The binder, an antibody Fv, covers a surface of a Ruminococcus SpoVG family protein where strands lie beside a helix, mixing charged side chains with small nonpolar patches.

Target sequence: MAQNTNYKGTKNNNQKKKLPYIKVRIDKLVDIDNCNTKAFASVTVGGAVAIHGIRVMNSRKGLFVAMPASNYVDENGETKFSEIAHPISKESRDMLNSKVMEVYHQALDEQQSEKETEDMSEDESESFTQSM

Starting antibody: VH: EVQLVQSGAEVKKPGSSVKVSCKASGGSISNHGISWVRQAPGQGLEWMGVILPIKGITNYAQKFQGRVTITADESTSTAYMELSSLRSEDTAVYYCARERDLFEIVTAIAYWGQGTLVTVSS VL: NFMLTQPHSVSESPGKTVTISCTRSSGKIYLDEVQWYQQRPGSAPTTVIYDSNNRPSGVPDRFSGSIDSSSNSASLTISGLKTEDEADYYCQSVNIVRKSFVFGGGTKLTVL

The predicted pose of the binder on its target:
């Protein structure tokens, strides 16, 4: 049975449940050729629960967000995946996916900006691994 | 209820090092980020770095990389910040701060220490 | 690295409302939480807003925080100003790649 409470701060006043605030962190940007994993991410849900092991993945249809999952073998001998932690509605999944993707792209922009600053500071003379 | 008590003021000569301690009471330092923030006279707040003891993570601001070392002794609930090769511009009040979230770094600061004045003069 | 820009000073009379702005120079401010710290003269900072719009226990409800995506800014609003609110106020956000705090330059609030 879901609890039905009014939340302060909602303009529409009759919302029976509100989607919790999601805080996203990029734990690592992956820069490896032929790797479909592009990033590892974590989210904090409602200031209370952290979910780790979220990935930004590349596929033929573009980038997507993969929730942490475990695998098992079904009755037909096929490997299946079951999400360990996941949104339980379309609205919450779309919100989480959108937020993770926005933070991922901001992290990419920040990383690119740092590389450009490094290059402008005469990186040729400071190529330590090459100048050994 | 959590209180952070820092070591007393210090006067140092240029080129030396300083190590400031930060003892927590009423809570653990192991599971939270412990940040160090300094403030030069009449200036704003400047982040120096963080430690998350339970995960063995440290992260330093680029400006201080190579000069700052942040450590923790979980058995005494004490964090330390050591700054080496001191210069006159390192004269500042140094604050430790315990972050709010469990098991994460660079989260909102919940508790601040009282500050430690470090004066670097010839 | 991005900057957080605050006005150098603001002033207002007791009982009135003041808003202190914090503008992020690059990247979207709403993608990271913004904290606000109060520092009275001679004292350590204290946290008055965390995660953009939450108050720690003990902070009066006349302190509020907000985000404006269109101006890429955060705001601290203090209503019912009291003389004890006279302090320096700092906003703070996070650099996602460096995993570091970035502080605004601070705003001196004078209550006349």
């Amino acid at each position: 049975m879901a609890q039905n409470t009014n939340y302060k701060g909602t303009k529409n006043n009759n919302q029976k449940k509100k989607l919790p605030y999601i805080k996203v962190r990029i734990d690592k940007l992956v820069d490896i050729d032929n790797c479909n994993t592009k990033a590892f991410a974590s989210v904090t849900v409602g200031g209370a629960v952290a979910i780790h092991g979220i990935r930004v993945m590349n596929s033929r249809k573009g980038l997507f967000v993969a929730m942490p999952a475990s695998n098992y073998v079904d009755e037909n001998g096929e490997t299946k995946f079951s999400e360990i932690a996941h949104p339980i509605s379309k609205e919450s999944r779309d919100m989480l996916n959108s937020k993770v993707m926005e933070v991922y792209h901001q992290a990419l922009d920040e990383q690119q900006s740092e590389k450009e600053t490094e290059d402008m500071s005469e990186d040729e003379s400071e190529s330590f691994t090459q100048s050994m | 209820e959590v209180q952070l008590v820092q070591s007393g003021a210090e006067v140092k000569k240029p080129g030396s090092s300083v190590k400031v301690s930060c003892k927590a009471s009423g809570g653990s330092i192991s599971n939270h980020g412990i940040s160090w923030v300094r403030q030069a006279p009449g200036q704003g707040l400047e982040w120096m770095g963080v430690i998350l003891p339970i995960k063995g993570i440290t992260n330093y601001a680029q400006k201080f990389q190579g000069r700052v070392t942040i450590t923790a002794d979980e058995s005494t609930s004490t964090a330390y910040m050591e700054l080496s090769s001191l210069r006159s511009e390192d004269t500042a009040v140094y604050y430790c701060a315990r972050e709010r979230d469990l098991f994460e770094i660079v989260t909102a600061i919940a508790y601040w220490g009282q500050g430690t004045l470090v004066t670097v003069s010839s | 690295n991005f900057m957080l820009t605050q006005p150098h000073s603001v002033s207002e009379s007791p009982g009135k409302t003041v808003t202190i702005s914090c503008t992020r120079s690059s990247g979207k401010i709403y993608l990271d939480e913004v904290q606000w710290y109060q520092q009275r003269p001679g004292s350590a900072p204290t946290t008055v807003i965390y995660d953009s719009n939450n108050r720690p226990s003990g902070v009066p409800d006349r302190f509020s925080g907000s985000i404006d995506s269109s101006s890429n800014s955060a705001s601290l609003t203090i209503s019912g100003l009291k003389t004890e609110d006279e302090a320096d106020y700092y906003c703070q956000s996070v650099n996602i790649v460096r995993k570091s705090f970035v502080f605004g330059g601070g705003t001196k609030l004078t209550v006349l």

Each chain is numbered sequentially. All structures and binding effects described here are computed, not measured. Each candidate is built from and compared with the reference, the best design so far.

What does light-chain V97→G do? It ranks about the same, so the reference stays. Valine rests against target A107, E110 and Q111, while glycine makes a backbone hydrogen bond to E110. New contacts elsewhere in the shifted pose may offset the lost packing.

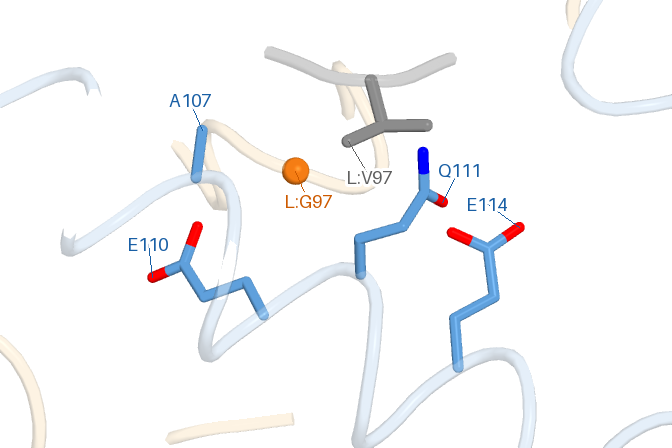
Light-chain V97→G by target A107, E110, Q111 and E114, with old side chains gray, new ones orange and target residues blue. In every panel, a dashed line is a polar contact in that particular model; the discussion ignores those that don't recur across predictions.

Does heavy-chain V106→G matter? Predicted binding is essentially unchanged, and valine stays. It has no steady target contact to lose, and glycine only grazes target K23.

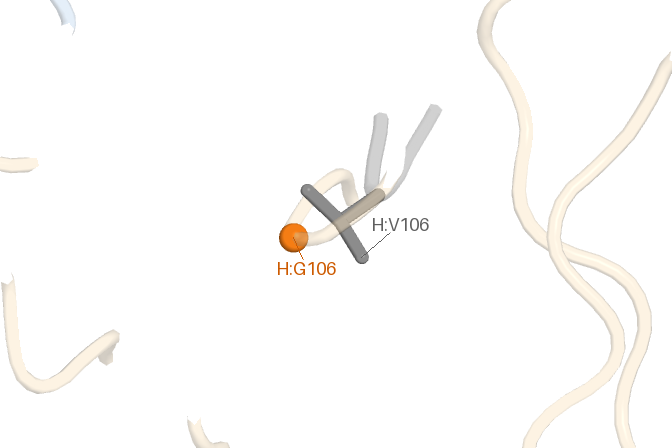
Heavy-chain V106→G, with no target residue close enough to draw.

What about removing a charge with heavy-chain R100→N? The predicted effect is neutral, and the reference stands. Arginine only brushes target G47 and asparagine finds no steady partner, so little seems at stake.

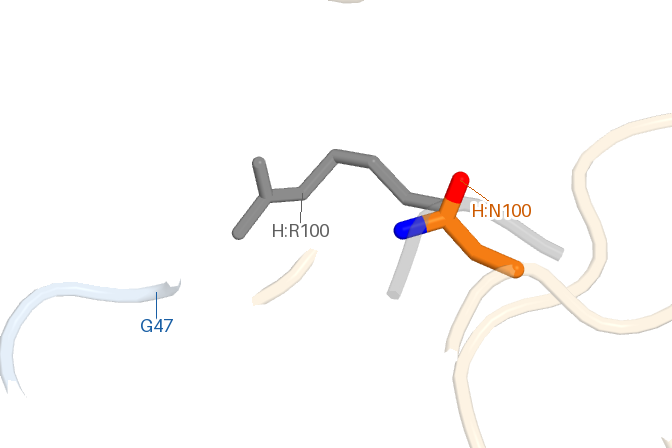
Heavy-chain R100→N near target G47.

How does light-chain L31→W fare? It ranks lower. Leucine lies against target K99, E102, V103 and Q106 on the helix. Tryptophan may be too bulky there, but the candidate yields no reliable pose to check.

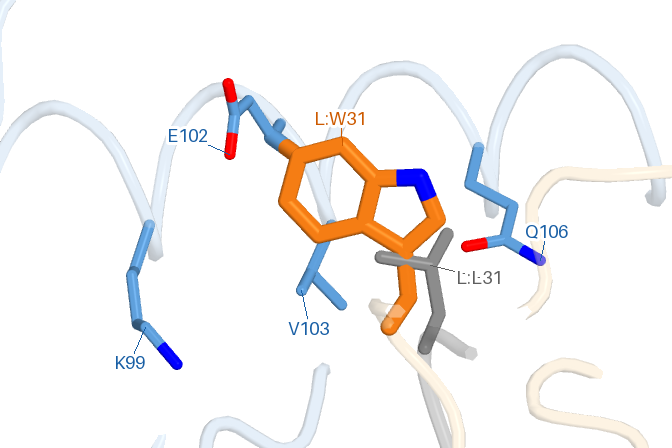
Light-chain L31→W by target K99, E102, V103 and Q106.

What follows from light-chain S52→N? Predicted binding is much stronger, and this becomes the reference. Serine has no steady contact, whereas asparagine's longer amide side chain hydrogen-bonds to target Y21. The pose also shifts, which may contribute: light-chain D51 settles against target K23, and light-chain E33 moves its salt bridge from target K23 to K99.

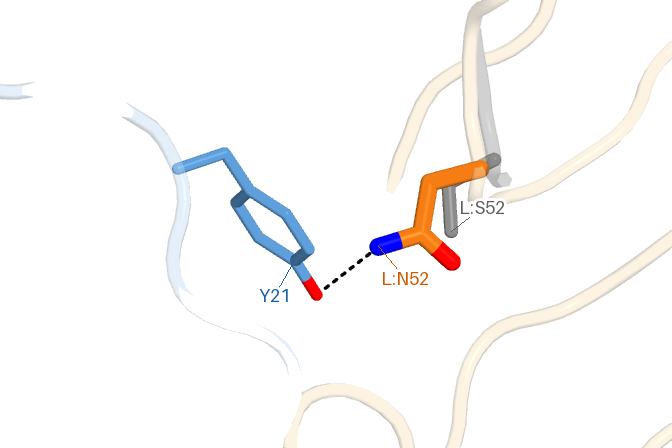
Light-chain S52→N beside target Y21.

What if heavy-chain E104→D joins light-chain G27→Q and L31→R? The candidate ranks far lower. In the reference, the glutamate pairs with target R25, the glycine skims Q106, and the leucine covers E102, V103 and Q106. No dependable pose emerges, so contacts cannot single out a cause.

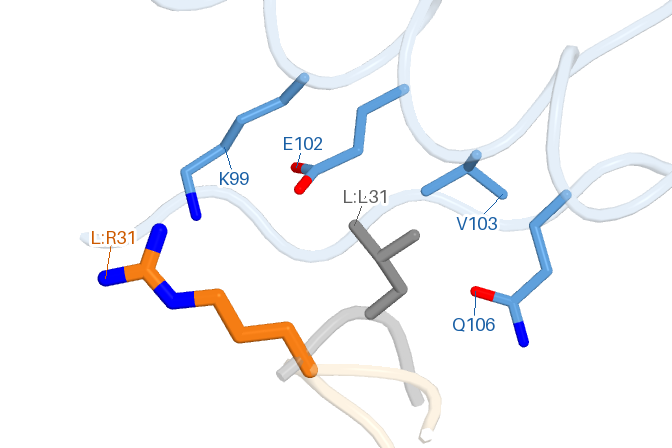
Light-chain L31→R by target K99, E102, V103 and Q106.

How do light-chain G27→Q, E33→Q and N52→W combine? The predicted effect is strongly negative. Light-chain Q27 gains packing with target D109 and E110, but position 33 loses its hold on target Y21, K23 and K99. Tryptophan lies against Y21 without asparagine's hydrogen bond. The added packing seems a poor trade for these polar contacts.

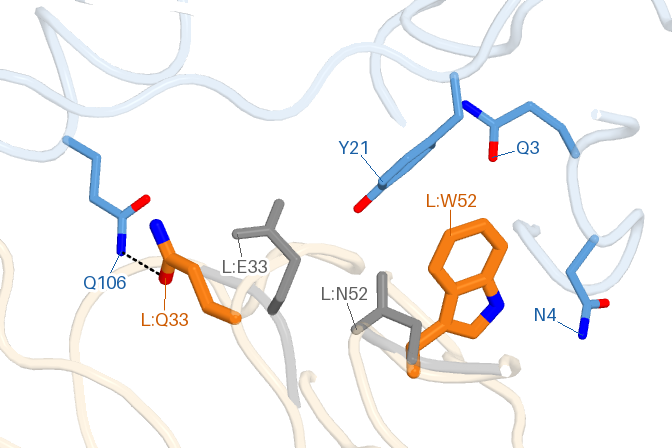
Light-chain E33→Q and N52→W, with the old binder laid onto the new pose, by target Q3, N4, Y21 and Q106.

And light-chain G27→Q with L31→N and V97→R? Predicted affinity is much lower. The leucine and valine both lean on the target helix, around V103 and A107 respectively. Polar replacements may spoil that packing, though the new pose is too uncertain to tell.

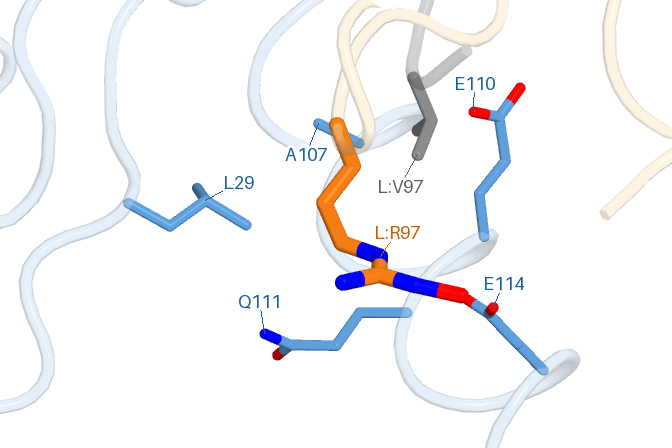
Light-chain V97→R by target L29, A107, E110, Q111 and E114.

Where does heavy-chain E104→D with light-chain Y30→R and N95→K rank? Far lower. The shorter aspartate loses the salt bridge to target R25, arginine exchanges tyrosine's contacts with target E102 for a hydrogen bond to Q106, and position 95 remains peripheral. Light-chain L31 also slips off target E102 and V103, leaving several possible causes.

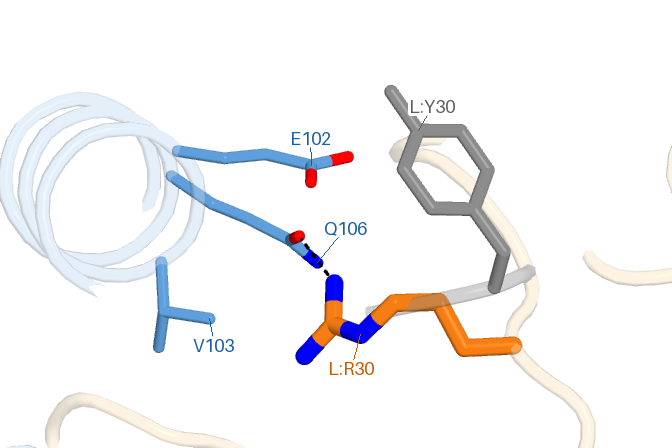
Light-chain Y30→R by target E102, V103 and Q106.

What comes of heavy-chain T58→I and I105→P with light-chain N95→Q? The predicted effect is positive, and all three enter the reference. Proline sits against target R25, where isoleucine had no steady contact, and neighboring heavy-chain E104 now meets target A50. Position 58 stays off the target, and position 95 only grazes target E110. Proline may steady the loop, but its contribution is not isolated.

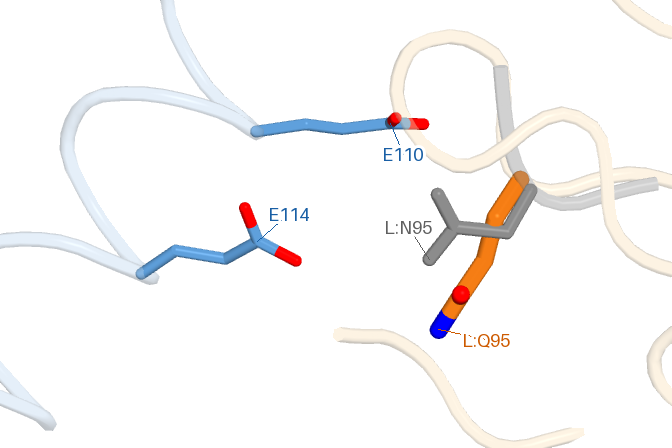
Light-chain N95→Q near target E110 and E114.

How about heavy-chain E104→D with light-chain D51→Y and V97→L? Predicted binding is much weaker. The new aspartate still pairs with target R25 but misses A50 and H52. Tyrosine gives up the salt bridge to target K23, while leucine moves valine's packing from target A107 and E110 to L29 and Q111.

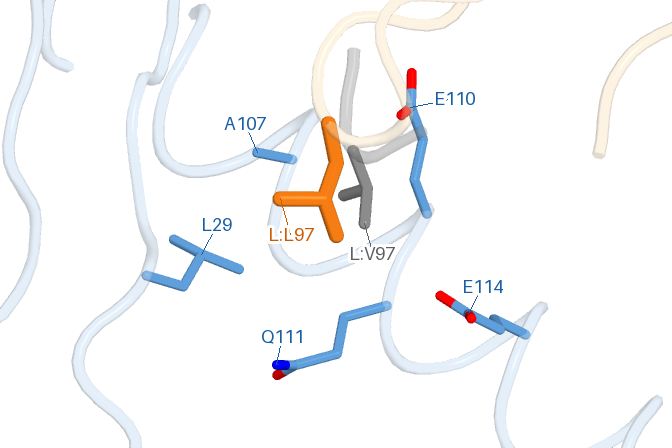
Light-chain V97→L by target L29, A107, E110, Q111 and E114.

What does light-chain D51→Y do alone? It ranks far lower, so this substitution suffices for a large loss. Aspartate complements the positive charge of target K23, whereas tyrosine makes no steady contact. In the shifted pose, heavy-chain D101 loses its own bridge to K23, and a new one from light-chain E33 apparently cannot compensate.

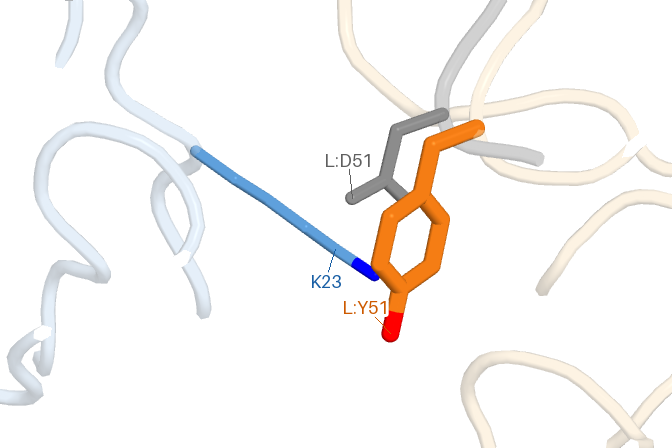
Light-chain D51→Y beside target K23.

What happens with light-chain E33→V, N52→K and I96→K? Predicted affinity is far lower. The original glutamate and asparagine hydrogen-bond to target Y21, and the isoleucine nestles among target I26, V103 and A107. Burying lysine there is probably costly, but no trustworthy pose is available to show it.

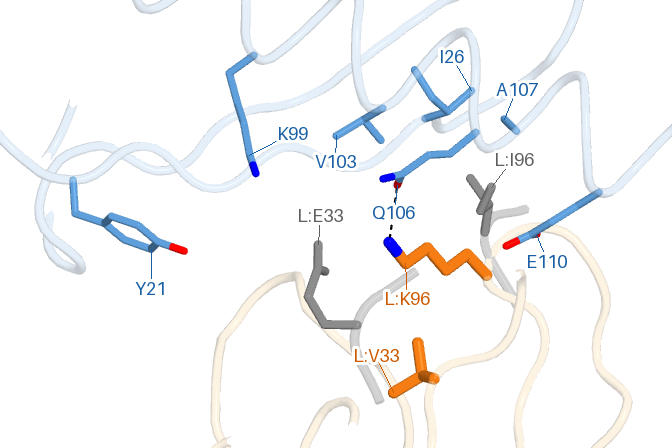
Light-chain I96→K and E33→V by target Y21, I26, K99, V103 and A107.

Does light-chain V97→Y change the ranking? Hardly, and valine is retained. Tyrosine keeps the backbone hydrogen bond to target E110 and trades contact with A107 for L29 and Q111. Together with the glycine result, this suggests tolerance of very different sizes.

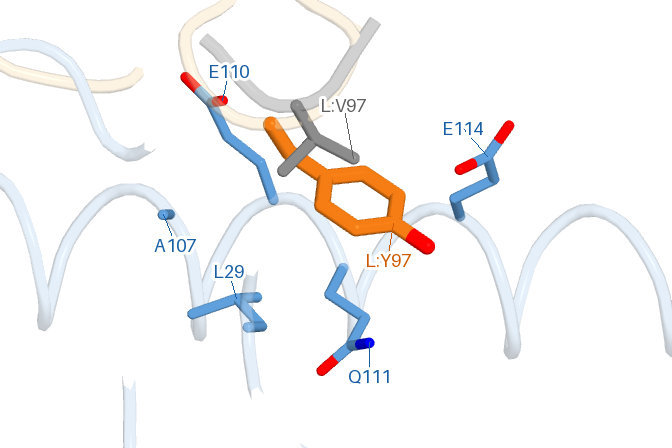
Light-chain V97→Y by target L29, A107, E110, Q111 and E114.

What is the effect of light-chain L31→M? Predicted binding is far weaker. Methionine touches target E102, V103 and Q106 just as leucine does, so local contacts do not explain the drop. The pose shifts and heavy-chain contacts with target K23 and R25 are lost, hinting that leucine's branched shape helps seat the antibody.

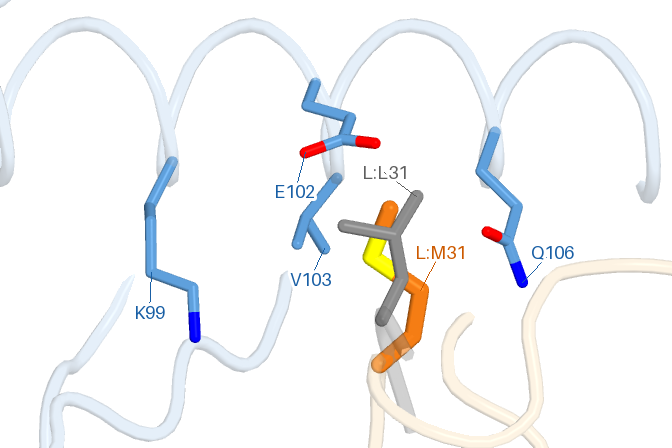
Light-chain L31→M by target K99, E102, V103 and Q106.

How does heavy-chain P53→S with light-chain D32→L and F101→L compare? It ranks higher and becomes the reference. The aspartate hydrogen-bonds to target Q106 but lies near the similarly negative E110, while its replacement only brushes target V24 and Q106. Relief of repulsion is plausible, though the other two substitutions, neither in steady target contact, could also contribute.

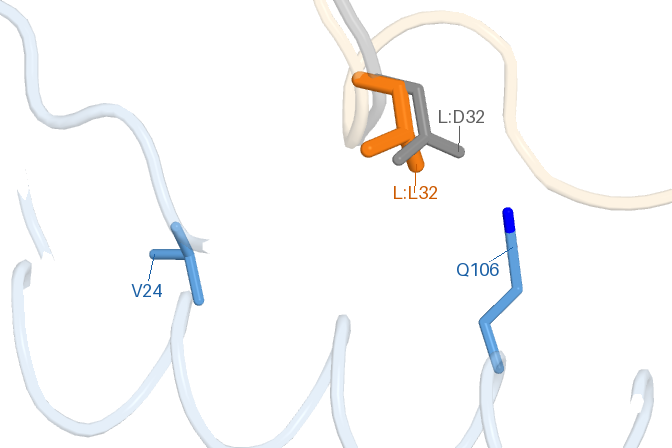
Light-chain D32→L near target V24 and Q106.

What results from heavy-chain E104→Q with light-chain Y30→H and L31→D? The predicted effect is negative. Glutamine gives up target R25, A50 and H52 for a hydrogen bond to T44. Histidine replaces tyrosine's bond to target E102 with a backbone hydrogen bond to target K99. Aspartate brings a negative charge near E102, probably a poor match.

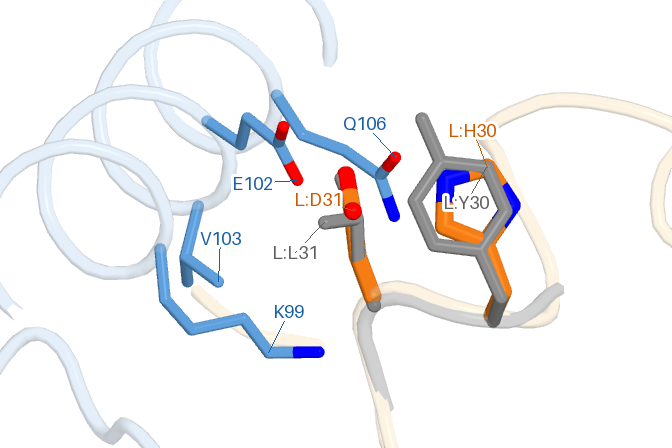
Light-chain L31→D and Y30→H by target K99, E102, V103 and Q106.

The best design overall carries heavy-chain P53→S, T58→I and I105→P with light-chain D32→L, S52→N, N95→Q and F101→L. It ranks far higher than the start, and its interface is predicted with confidence.

Final antibody: VH: EVQLVQSGAEVKKPGSSVKVSCKASGGSISNHGISWVRQAPGQGLEWMGVILSIKGIINYAQKFQGRVTITADESTSTAYMELSSLRSEDTAVYYCARERDLFEPVTAIAYWGQGTLVTVSS VL: NFMLTQPHSVSESPGKTVTISCTRSSGKIYLLEVQWYQQRPGSAPTTVIYDNNNRPSGVPDRFSGSIDSSSNSASLTISGLKTEDEADYYCQSVQIVRKSLVFGGGTKLTVL

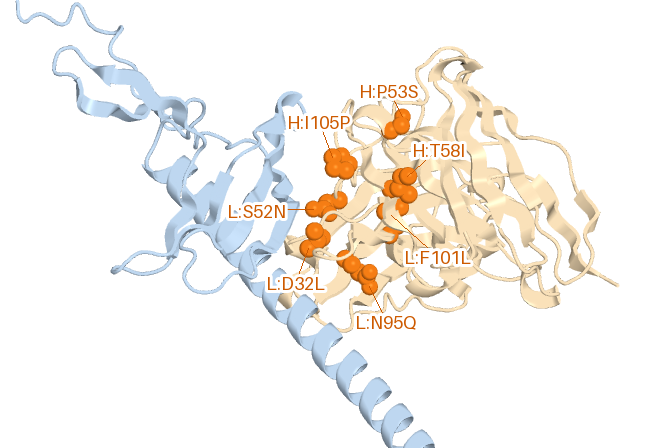
The whole final complex, with the target pale blue, the binder pale orange and side chains that differ from the start as orange spheres.

Along the target's strands, the predictions favor acidic partners for basic residues: light-chain D51 and heavy-chain D101 for target K23, and heavy-chain E104 for target R25. They also favor asparagine at light-chain 52 to hydrogen-bond with target Y21, alongside light-chain E33, which links target Y21 and K99. Heavy-chain P105 against target R25 and an uncharged light-chain 32 look useful, though each was tested only with other substitutions.

Along the helix, the favored design places branched nonpolar side chains, light-chain L31 and I96, around target V103, with light-chain Y30 bonding to target E102 and light-chain R98 pairing with target E114. Light-chain 97 leaves room for variation in size. The predictions argue against replacing light-chain L31, even with another nonpolar residue such as methionine or tryptophan, and against exchanging the salt bridge at light-chain D51 for aromatic bulk.